Designing a minibinder against a methyl-accepting chemotaxis protein from Bosea sp. CRIB-10

Target sequence: MRPHRSGNYAVRGTILSNSGFLASLKGASPELEAIKRTQAVIEFDVSGNILDANKLFLDAMGYSNDEIRGRHHSIFLEAGERESASYKSFWQKLGAGEALQGQFLRIAKDGHRLWLQATYTPIVNRAGKVTGVIK

Starting binder: SDDGEPLVLERVNGILRDPNGRPLVPPDPADPPRSPETQAALDEYERESDRLYALLIEIHRRGEITEEDLRELRRLLRRDLRAQRRYRDAANQ

The two are predicted to dock like this:
């Protein structure tokens, strides 16, 4: 007796990837694919290390995914801001579960400046523990 | 940990497309201030995006997407795109 095939037969539910947020959206439906084209999104651990980014983000910043994974969010900042107290506080707030929204000056790979209207969203589990930050 | 890896998601609402499909960037703060109408459109766009991404985050936490989720995602996506269009139109006046 074959076990049931998972995923597509499971009562119209689609089992998502157990990897990061962006990976979990991959290939599951036309709706999820359309969402990937609506806004630029990048995913970090709570220390600010880059885990993944979608095409819109990569194109806007001039990076490839291979160039960006494992780099720190600070590569998008002017060099003088990377060690600032305000920047350290920024990641401390996110790690504590505080969502942050505003306009941010960021530096693309080629050095050009971008003002981004962005939202940083920590992911919090049921026990209130921050498990990640999505923006 | 047993809850998966901690994550931070940066979502950028300021990358919009013009009629030719090119990305738009929000105004530099050195530009003239947004009109109250443009600011209100941006605020609504951000609220609609918050609703859309709250559902996406919940689906991610559950590890499963249902037909009900897909229907709600379609509804929220239409709202988000409409709000995005209104913001873009207001910002380009």
């Amino acid at each position: 007796m074959r076990p049931h095939r998972s995923g597509n037969y499971a009562v119209r539910g689609t089992i998502l990837s157990n990897s990061g947020f962006l990976a979990s959206l991959k290939g599951a439906s036309p709706e999820l694919e359309a969402i990937k084209r609506t806004q630029a999104v990048i995913e970090f651990d709570v220390s600010g290390n880059i885990l993944d980014a979608n095409k819109l983000f990569l194109d806007a910043m001039g990076y490839s995914n291979d160039e960006i994974r494992g780099r720190h969010h600070s590569i998008f900042l002017e060099a003088g801001e990377r060690e600032s107290a305000s920047y350290k506080s920024f990641w401390q707030k996110l790690g504590a579960g505080e969502a942050l929204q505003g306009q941010f000056l960021r530096i693309a790979k080629d050095g050009h400046r971008l003002w981004l209207q962005a939202t940083y969203t920590p992911i919090v589990n049921r026990a209130g523990k921050v498990t990640g930050v999505i923006k | 940990s047993d809850d998966g890896e901690p994550l931070v998601l940066e979502r950028v609402n300021g990358i919009l497309r013009d009629p030719n499909g090119r990305p738009l960037v929000p105004p530099d703060p050195a530009d003239p201030p947004r009109s109250p109408e443009t600011q209100a459109a941006l605020d609504e766009y951000e609220r609609e995006s918050d609703r859309l991404y709250a559902l996406l985050i919940e689906i991610h936490r559950r590890g499963e997407i249902t037909e009900e989720d897909l229907r709600e995602l379609r509804r929220l996506l239409r709202r988000d795109l409409r709000a995005q269009r209104r913001y873009r139109d207001a910002a380009n006046q």

All structures and outcomes here come from computer prediction rather than measurement, so real binding may differ.

1. D28N/L77H gives a better predicted binder than the starting design. In the binder's second helix, L77 touches only target I35, whereas histidine reaches both A34 and I35 and hydrogen bonds to T38. A ring with polar nitrogens plausibly suits this mixed polar and nonpolar patch. In a binder loop, D28 hydrogen bonds to target W115, which asparagine only grazes, though binder L16 gains a backbone bond to that tryptophan. The histidine looks the likelier contributor, but neither substitution is tested alone. Both are kept, and this design becomes the incumbent.

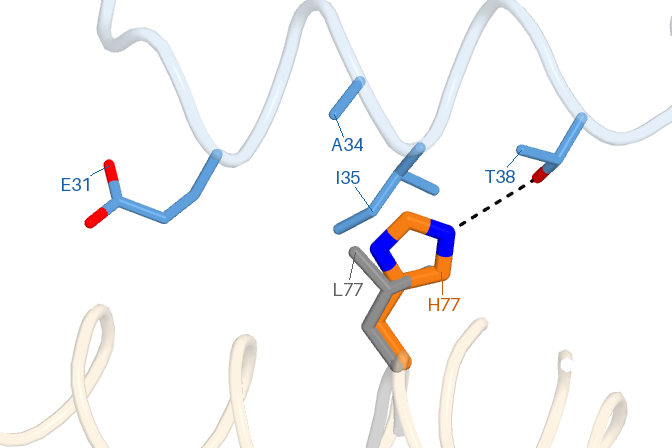
L77H beside target E31, A34, I35 and T38, with the old side chain gray, the new one orange and the target's residues blue. The close-ups each come from a single predicted structure, whose polar contacts are dashed; the discussion ignores those that don't recur across predictions.

2. G4Q/L7K/V8D/R34S is strongly disfavored by the calculation. Binder L7 and V8 lie in a strand that pairs through its backbone with target I123 and F44, and V8 nestles among target F44, V46, W91, L94 and Y120. Lysine and aspartate hold none of these contacts, and the binder settles differently on the target. S34 also loses the arginine's hydrogen bond to target Q117, while position 4 has little to lose. The cost of burying charges among hydrophobic residues is the likeliest explanation.

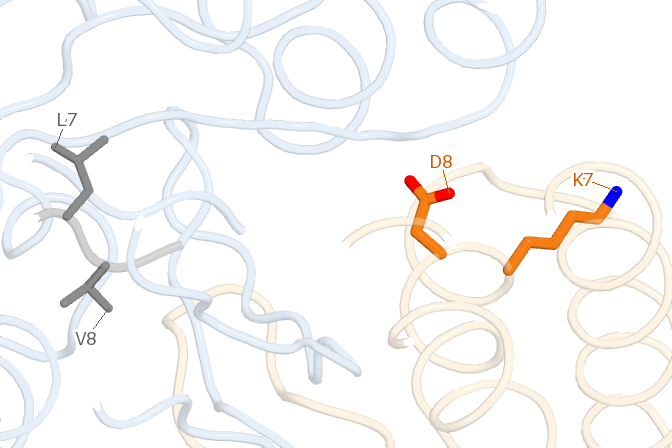
V8D and L7K, with the old binder laid onto the new pose and no target residue near enough to draw.

3. H60Y/E68D is predicted to be harmless, with no clear gain. In the binder's first helix, H60 touches target F21 and hydrogen bonds to S24. Tyrosine gives up that bond and lies against G20, F21 and S24, which may be an even trade. Neither acid at binder position 68 makes a lasting contact. The incumbent stays.

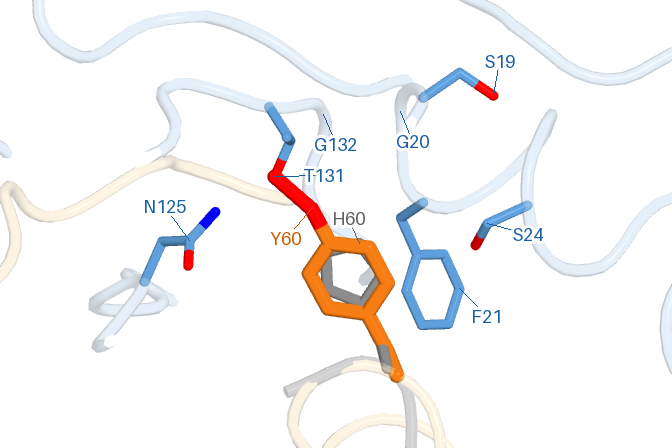
H60Y with nearby target residues, including G20, F21 and S24.

4. V8Y/E10W/I65L/L81H yields a poorer predicted binder. Both strand positions keep their backbone bonds, but Y8 touches target D45 and V46 and no longer reaches W91, L94 or Y120, suggesting that it is too large for the valine's site. W10 rests against target Y120 without the glutamate's hydrogen bond to it. In the loop between the binder's helices, L65 loses the backbone bond to target T14, and in the second helix H81 loses the leucine's contact with T38. Any of these losses could matter.

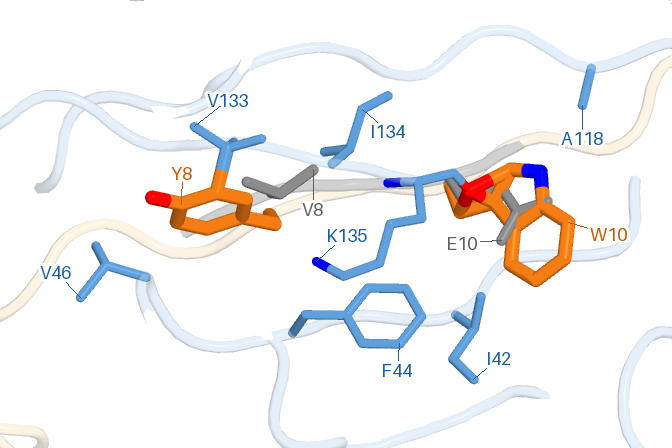
V8Y and E10W among target residues including I42, F44, V46 and A118.

5. G63F/Q84Y is far inferior by the score. Binder G63, just after the first helix, makes a backbone hydrogen bond with target L16. Phenylalanine touches target L16 and R126 but loses that bond, perhaps because the turn needs a backbone shape that glycine adopts most easily. In the second helix, Q84 hydrogen bonds to the backbone of target T38, while tyrosine finds no stable partner. The added aromatic bulk apparently cannot make up for the lost bonds.

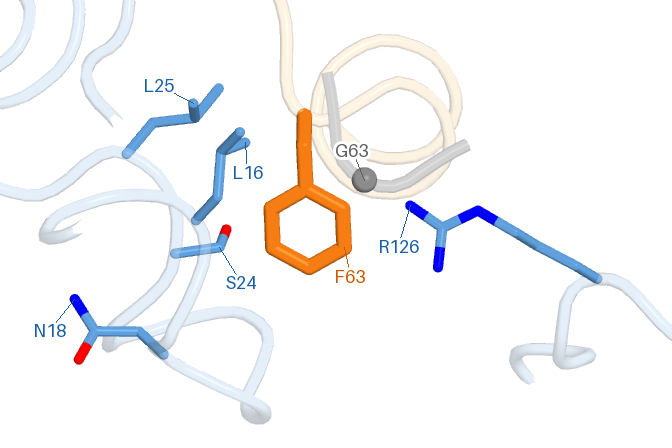
G63F near target L16, N18, S24, L25 and R126.

6. P26K/R61P is predicted to be harmful. In the binder's long loop, P26 leans on target R113, and lysine replaces this with a backbone hydrogen bond to W115. Near the end of the first helix, R61 lies against target R126, whereas proline only skims V124, N125 and R126. Proline lacks the amide hydrogen that a helix uses, so it is the more suspect substitution, although the two are not separated.

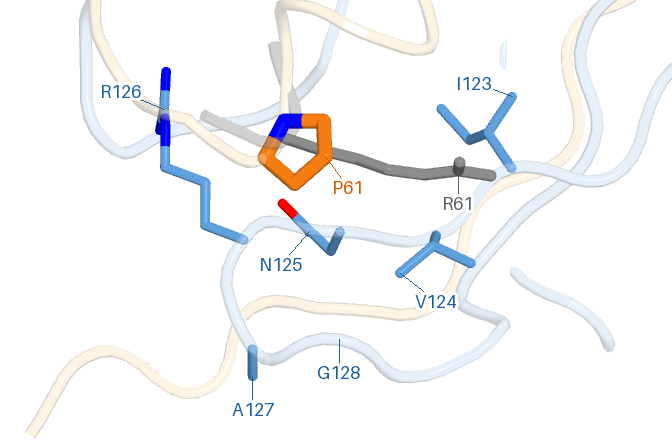
R61P alongside the target stretch from I123 to G128.

7. D3S/R34N/L56I/I57Q is heavily disfavored by the calculation. The variant cannot be placed reliably on the target, so its new contacts are unknown. In the incumbent, first-helix residues L56 and I57 cover target F21 and I123, loop residue R34 hydrogen bonds to target Q117, and D3 has no lasting contact. Glutamine puts a polar group on a hydrophobic face, and isoleucine's branching suits a helix less well than leucine's, so either might contribute, as might shortening the arginine.

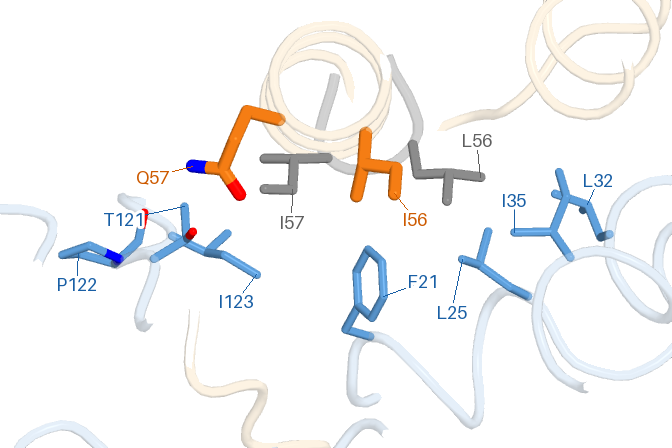
L56I and I57Q laid onto the earlier design's pose, near target residues including F21, I35, T121 and I123.

8. D3K/V12Q is inferior to the incumbent by the score. Binder position 3 stays out of steady contact. On the strand, Q12 keeps the valine's backbone bond with target A40 and the same neighbors, A40, F57 and L116, so the contacts at these positions do not explain the decline. One possibility is that an amide pays a price for leaving water to sit in a hydrophobic site.

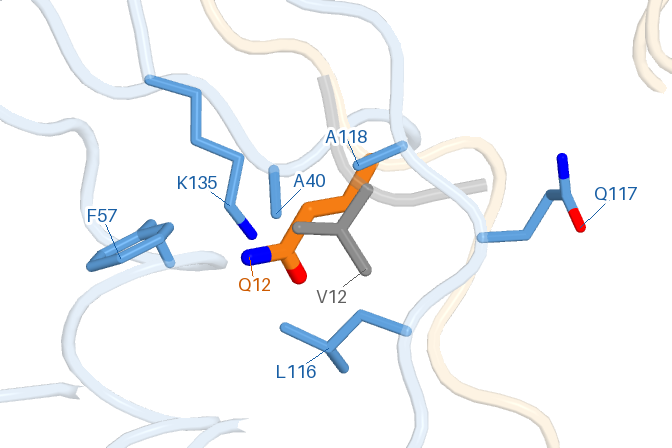
V12Q among target residues including A40, F57 and L116.

9. E10P/L16I makes a much poorer predicted binder. Binder E10 pairs through its backbone with target I42, touches I42, A118 and Y120, and hydrogen bonds to Y120. Binder L16, just beyond the strand, touches target Q103 and W115 and makes a backbone bond with the latter. Neither replacement holds a contact, the binder is repositioned, and L7 and V8 lose their backbone pairing too. Proline cannot donate a backbone hydrogen bond, which probably disrupts the strand, though isoleucine may share the blame.

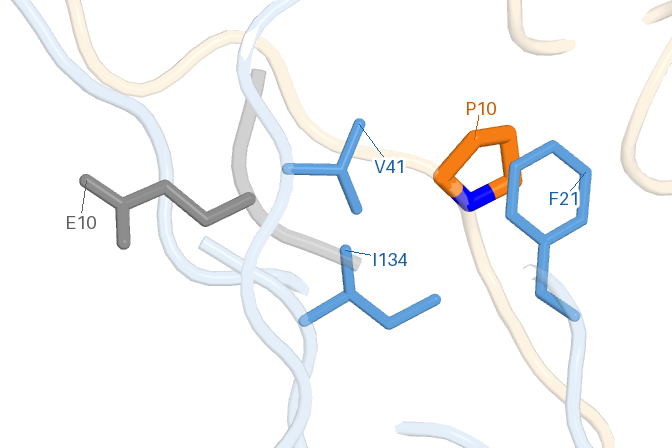
E10P, with the old binder laid onto the new pose, near target F21, V41 and I134.

10. L24Y/L70I is about level with the incumbent by the score. Binder loop position 24 only brushes target W115 with either side chain. In the second helix, isoleucine keeps the leucine's contact with target E31 and adds S29. Both positions seem to tolerate these changes, but neither substitution is carried forward.

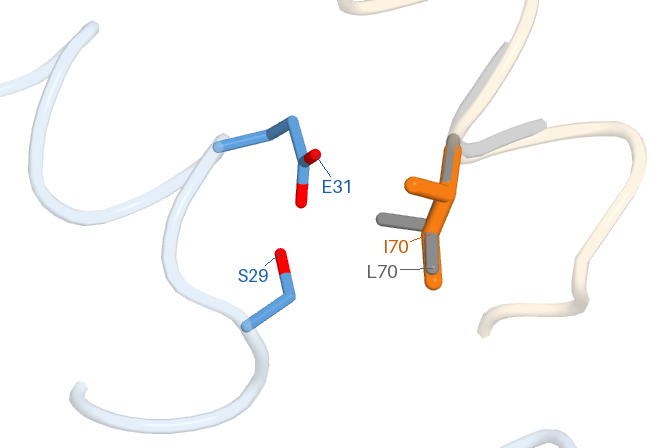
L70I next to target S29 and E31.

11. L9G/E64F is predicted to be very harmful, and the variant has no trustworthy placement on the target. In the incumbent, strand residue L9 sits against target F21 and V41 and pairs through its backbone with T121. Glycine removes the side chain and makes the strand more flexible, a plausible double cost. Binder E64 touches target I15 from the loop between the helices, and the effect of phenylalanine there cannot be separated out.

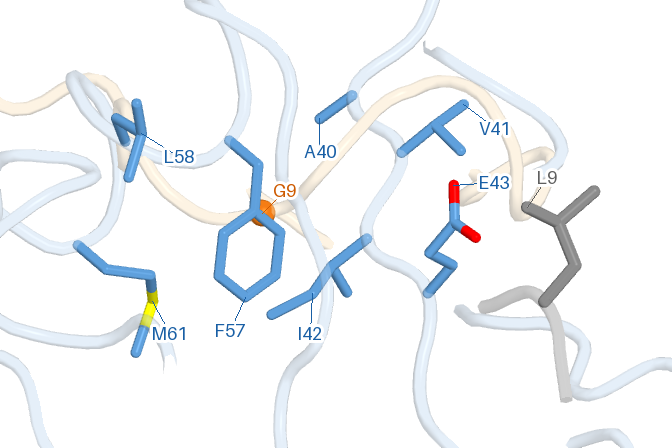
L9G laid onto the earlier design's pose, with target residues including A40, V41, I42 and F57.

12. L9W/T66Q is also strongly disfavored by the calculation, again without a dependable bound arrangement. Binder T66 hardly meets target G13, so suspicion falls on the tryptophan, which may not fit the space by target F21 and V41. Together with the glycine result, this suggests that position 9 needs a hydrophobic side chain of about leucine's size, although both trials include a second substitution.

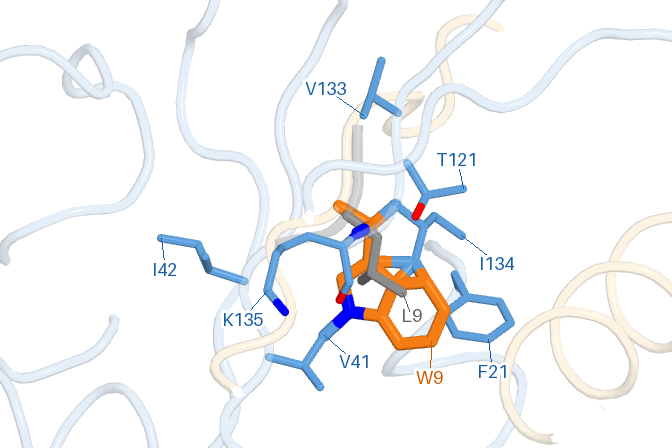
L9W among target residues including F21, V41, I42 and T121.

13. L7I/P26G/E46Q/Q84R is favored by the calculation. I7 preserves the backbone pairing and side-chain contact with target I123 and also reaches L51, and its branched shape is well suited to a strand. G26 trades the proline's contact with target R113 for a backbone bond to W115. Lysine makes the same bond in trial 6, so removing proline may be what permits it. In the first helix, Q46 exchanges the glutamate's hydrogen bond to target Q117 for bonds to Q101 and T119, as an amide can both donate and accept. R84 retains the bond to the backbone of target T38 that tyrosine loses in trial 5. No single substitution can take the credit, and all four enter the new incumbent.

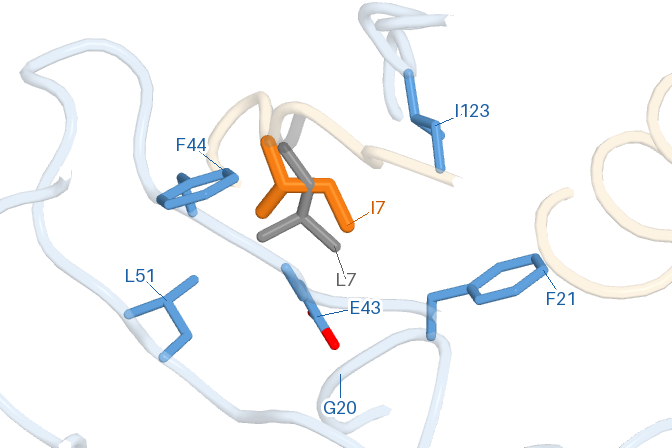
L7I with surrounding target residues, including E43, F44, L51 and I123.

14. V25T/H60Y is superior by the score. In the binder's long loop, V25 only grazes target R113 and W115, while threonine makes steady contact with R113. Y60 again drops the histidine's hydrogen bond to target S24 and covers G20, F21 and S24, but now reaches I123 as well. Since H60Y brings no gain in trial 3, the improvement may come from the threonine, from the changed background, or from both. Both substitutions join the incumbent.

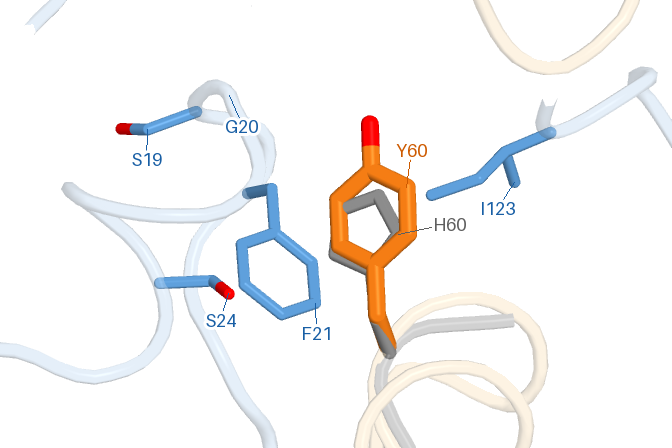
H60Y against target S19, G20, F21, S24 and I123.

15. E10D/R11Y/T25I/P29Y produces a far poorer predicted binder. Strand residues E10 and R11 pair with target I42 and T119, but their replacements make no lasting contact, and the binder moves, undoing the pairing at I7 and V8 too. In the long loop, I25 loses target R113, and Y29 scarcely reaches W115, on which the proline rests. Aspartate is shorter than glutamate and a poor strand former, so it may destabilize the pairing, though the other substitutions could also be responsible.

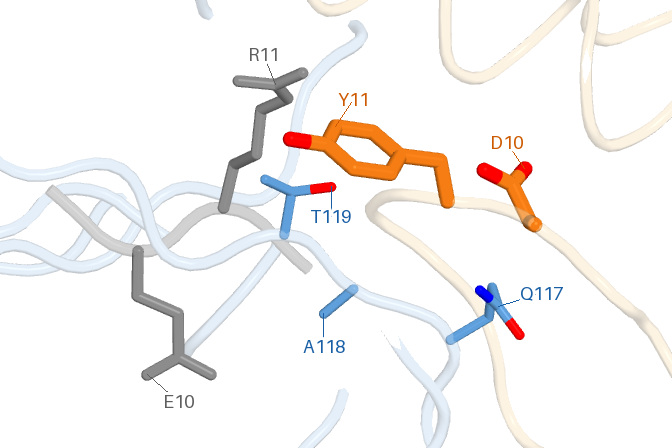
E10D and R11Y, with the old binder laid onto the new pose, near target Q117, A118 and T119.

16. L24I/P29A is predicted to be harmful. Binder position 24 remains only loosely near target R113, L114 and W115. Alanine at 29 largely gives up the proline's contact with target W115, and binder G26 loses its backbone bond to the same residue. Proline rings sit well against tryptophan and stiffen loops, so losing P29 is the more likely cause.

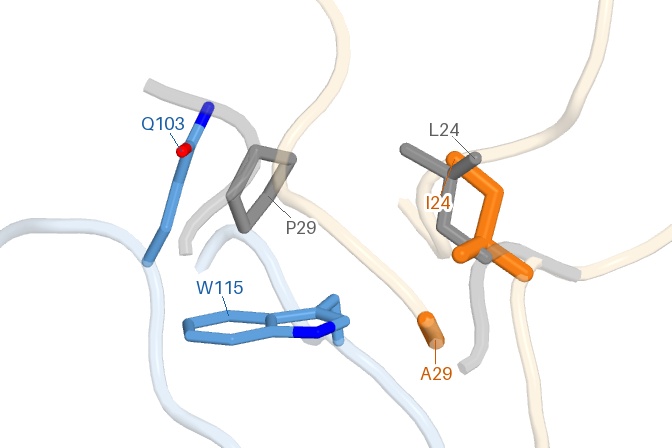
L24I and P29A near target Q103 and W115.

17. P6D/N28R is predicted to be neutral. Just before the binder's strand, P6 touches target V46, whereas aspartate touches V124 and hydrogen bonds to the backbone of N125. In the long loop, R28 keeps the asparagine's contact with target W115 and adds hydrogen bonds to Q103. Elsewhere, binder R61 loses its contact with target I123. The new bonds bring no net gain, perhaps because they compete with water, and the incumbent stands.

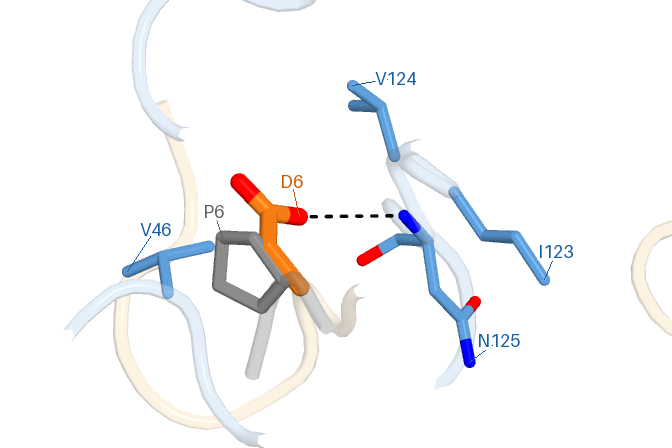
P6D near target V46, I123, V124 and N125.

The best design overall is the one from trial 14, which carries L7I/V25T/P26G/D28N/E46Q/H60Y/L77H/Q84R. It is a far better predicted binder than the starting design, and its interface is modelled with confidence.

Final binder: SDDGEPIVLERVNGILRDPNGRPLTGPNPADPPRSPETQAALDEYQRESDRLYALLIEIYRRGEITEEDLRELRRLHRRDLRARRRYRDAANQ

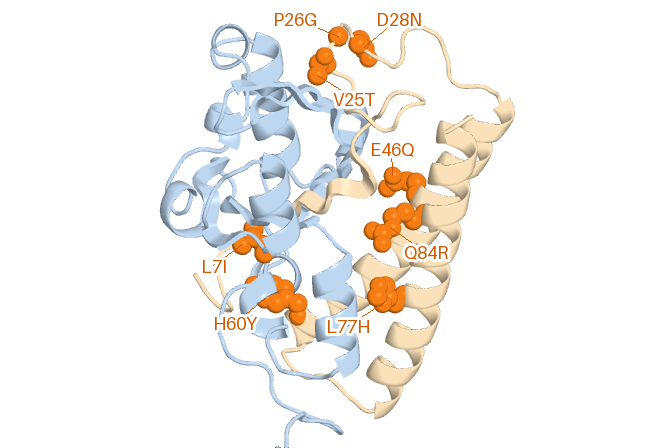
The whole final complex, with the target pale blue, the binder pale orange and the side chains that differ from the start shown as orange spheres.

Above all, the predictions favor an intact binder strand from position 7 to 14, with backbone bonds to target A40, I42 and F44 on one side and Q117, T119, T121 and I123 on the other. Its preferred side chains are mostly modest in size and hydrophobic: isoleucine or leucine at 7 against target I123, valine at 8 by W91, L94 and Y120, leucine at 9 by F21 and V41, and valine at 12 by F57 and L116. Glutamate at 10 supplies a hydrogen bond to target Y120.

Around that strand, the favored design covers target F21, I35 and I123 with binder L56, I57 and Y60, and meets target W115 with L16, P29 and the backbone of G26. Glycine at 63 and isoleucine at 65 maintain backbone bonds to the target's N-terminal loop. At the polar edges, the calculations favor side chains that can hydrogen bond, such as binder Q46 to target Q101 and T119, and binder H77 and R84 to target T38.

Since every trial combines substitutions, these preferences are inferences. The predictions argue against charged or polar groups at the strand's hydrophobic positions, large size changes at 8 or 9, proline in the strand or first helix, and bulky rings where they displace a hydrogen bond to the target's backbone.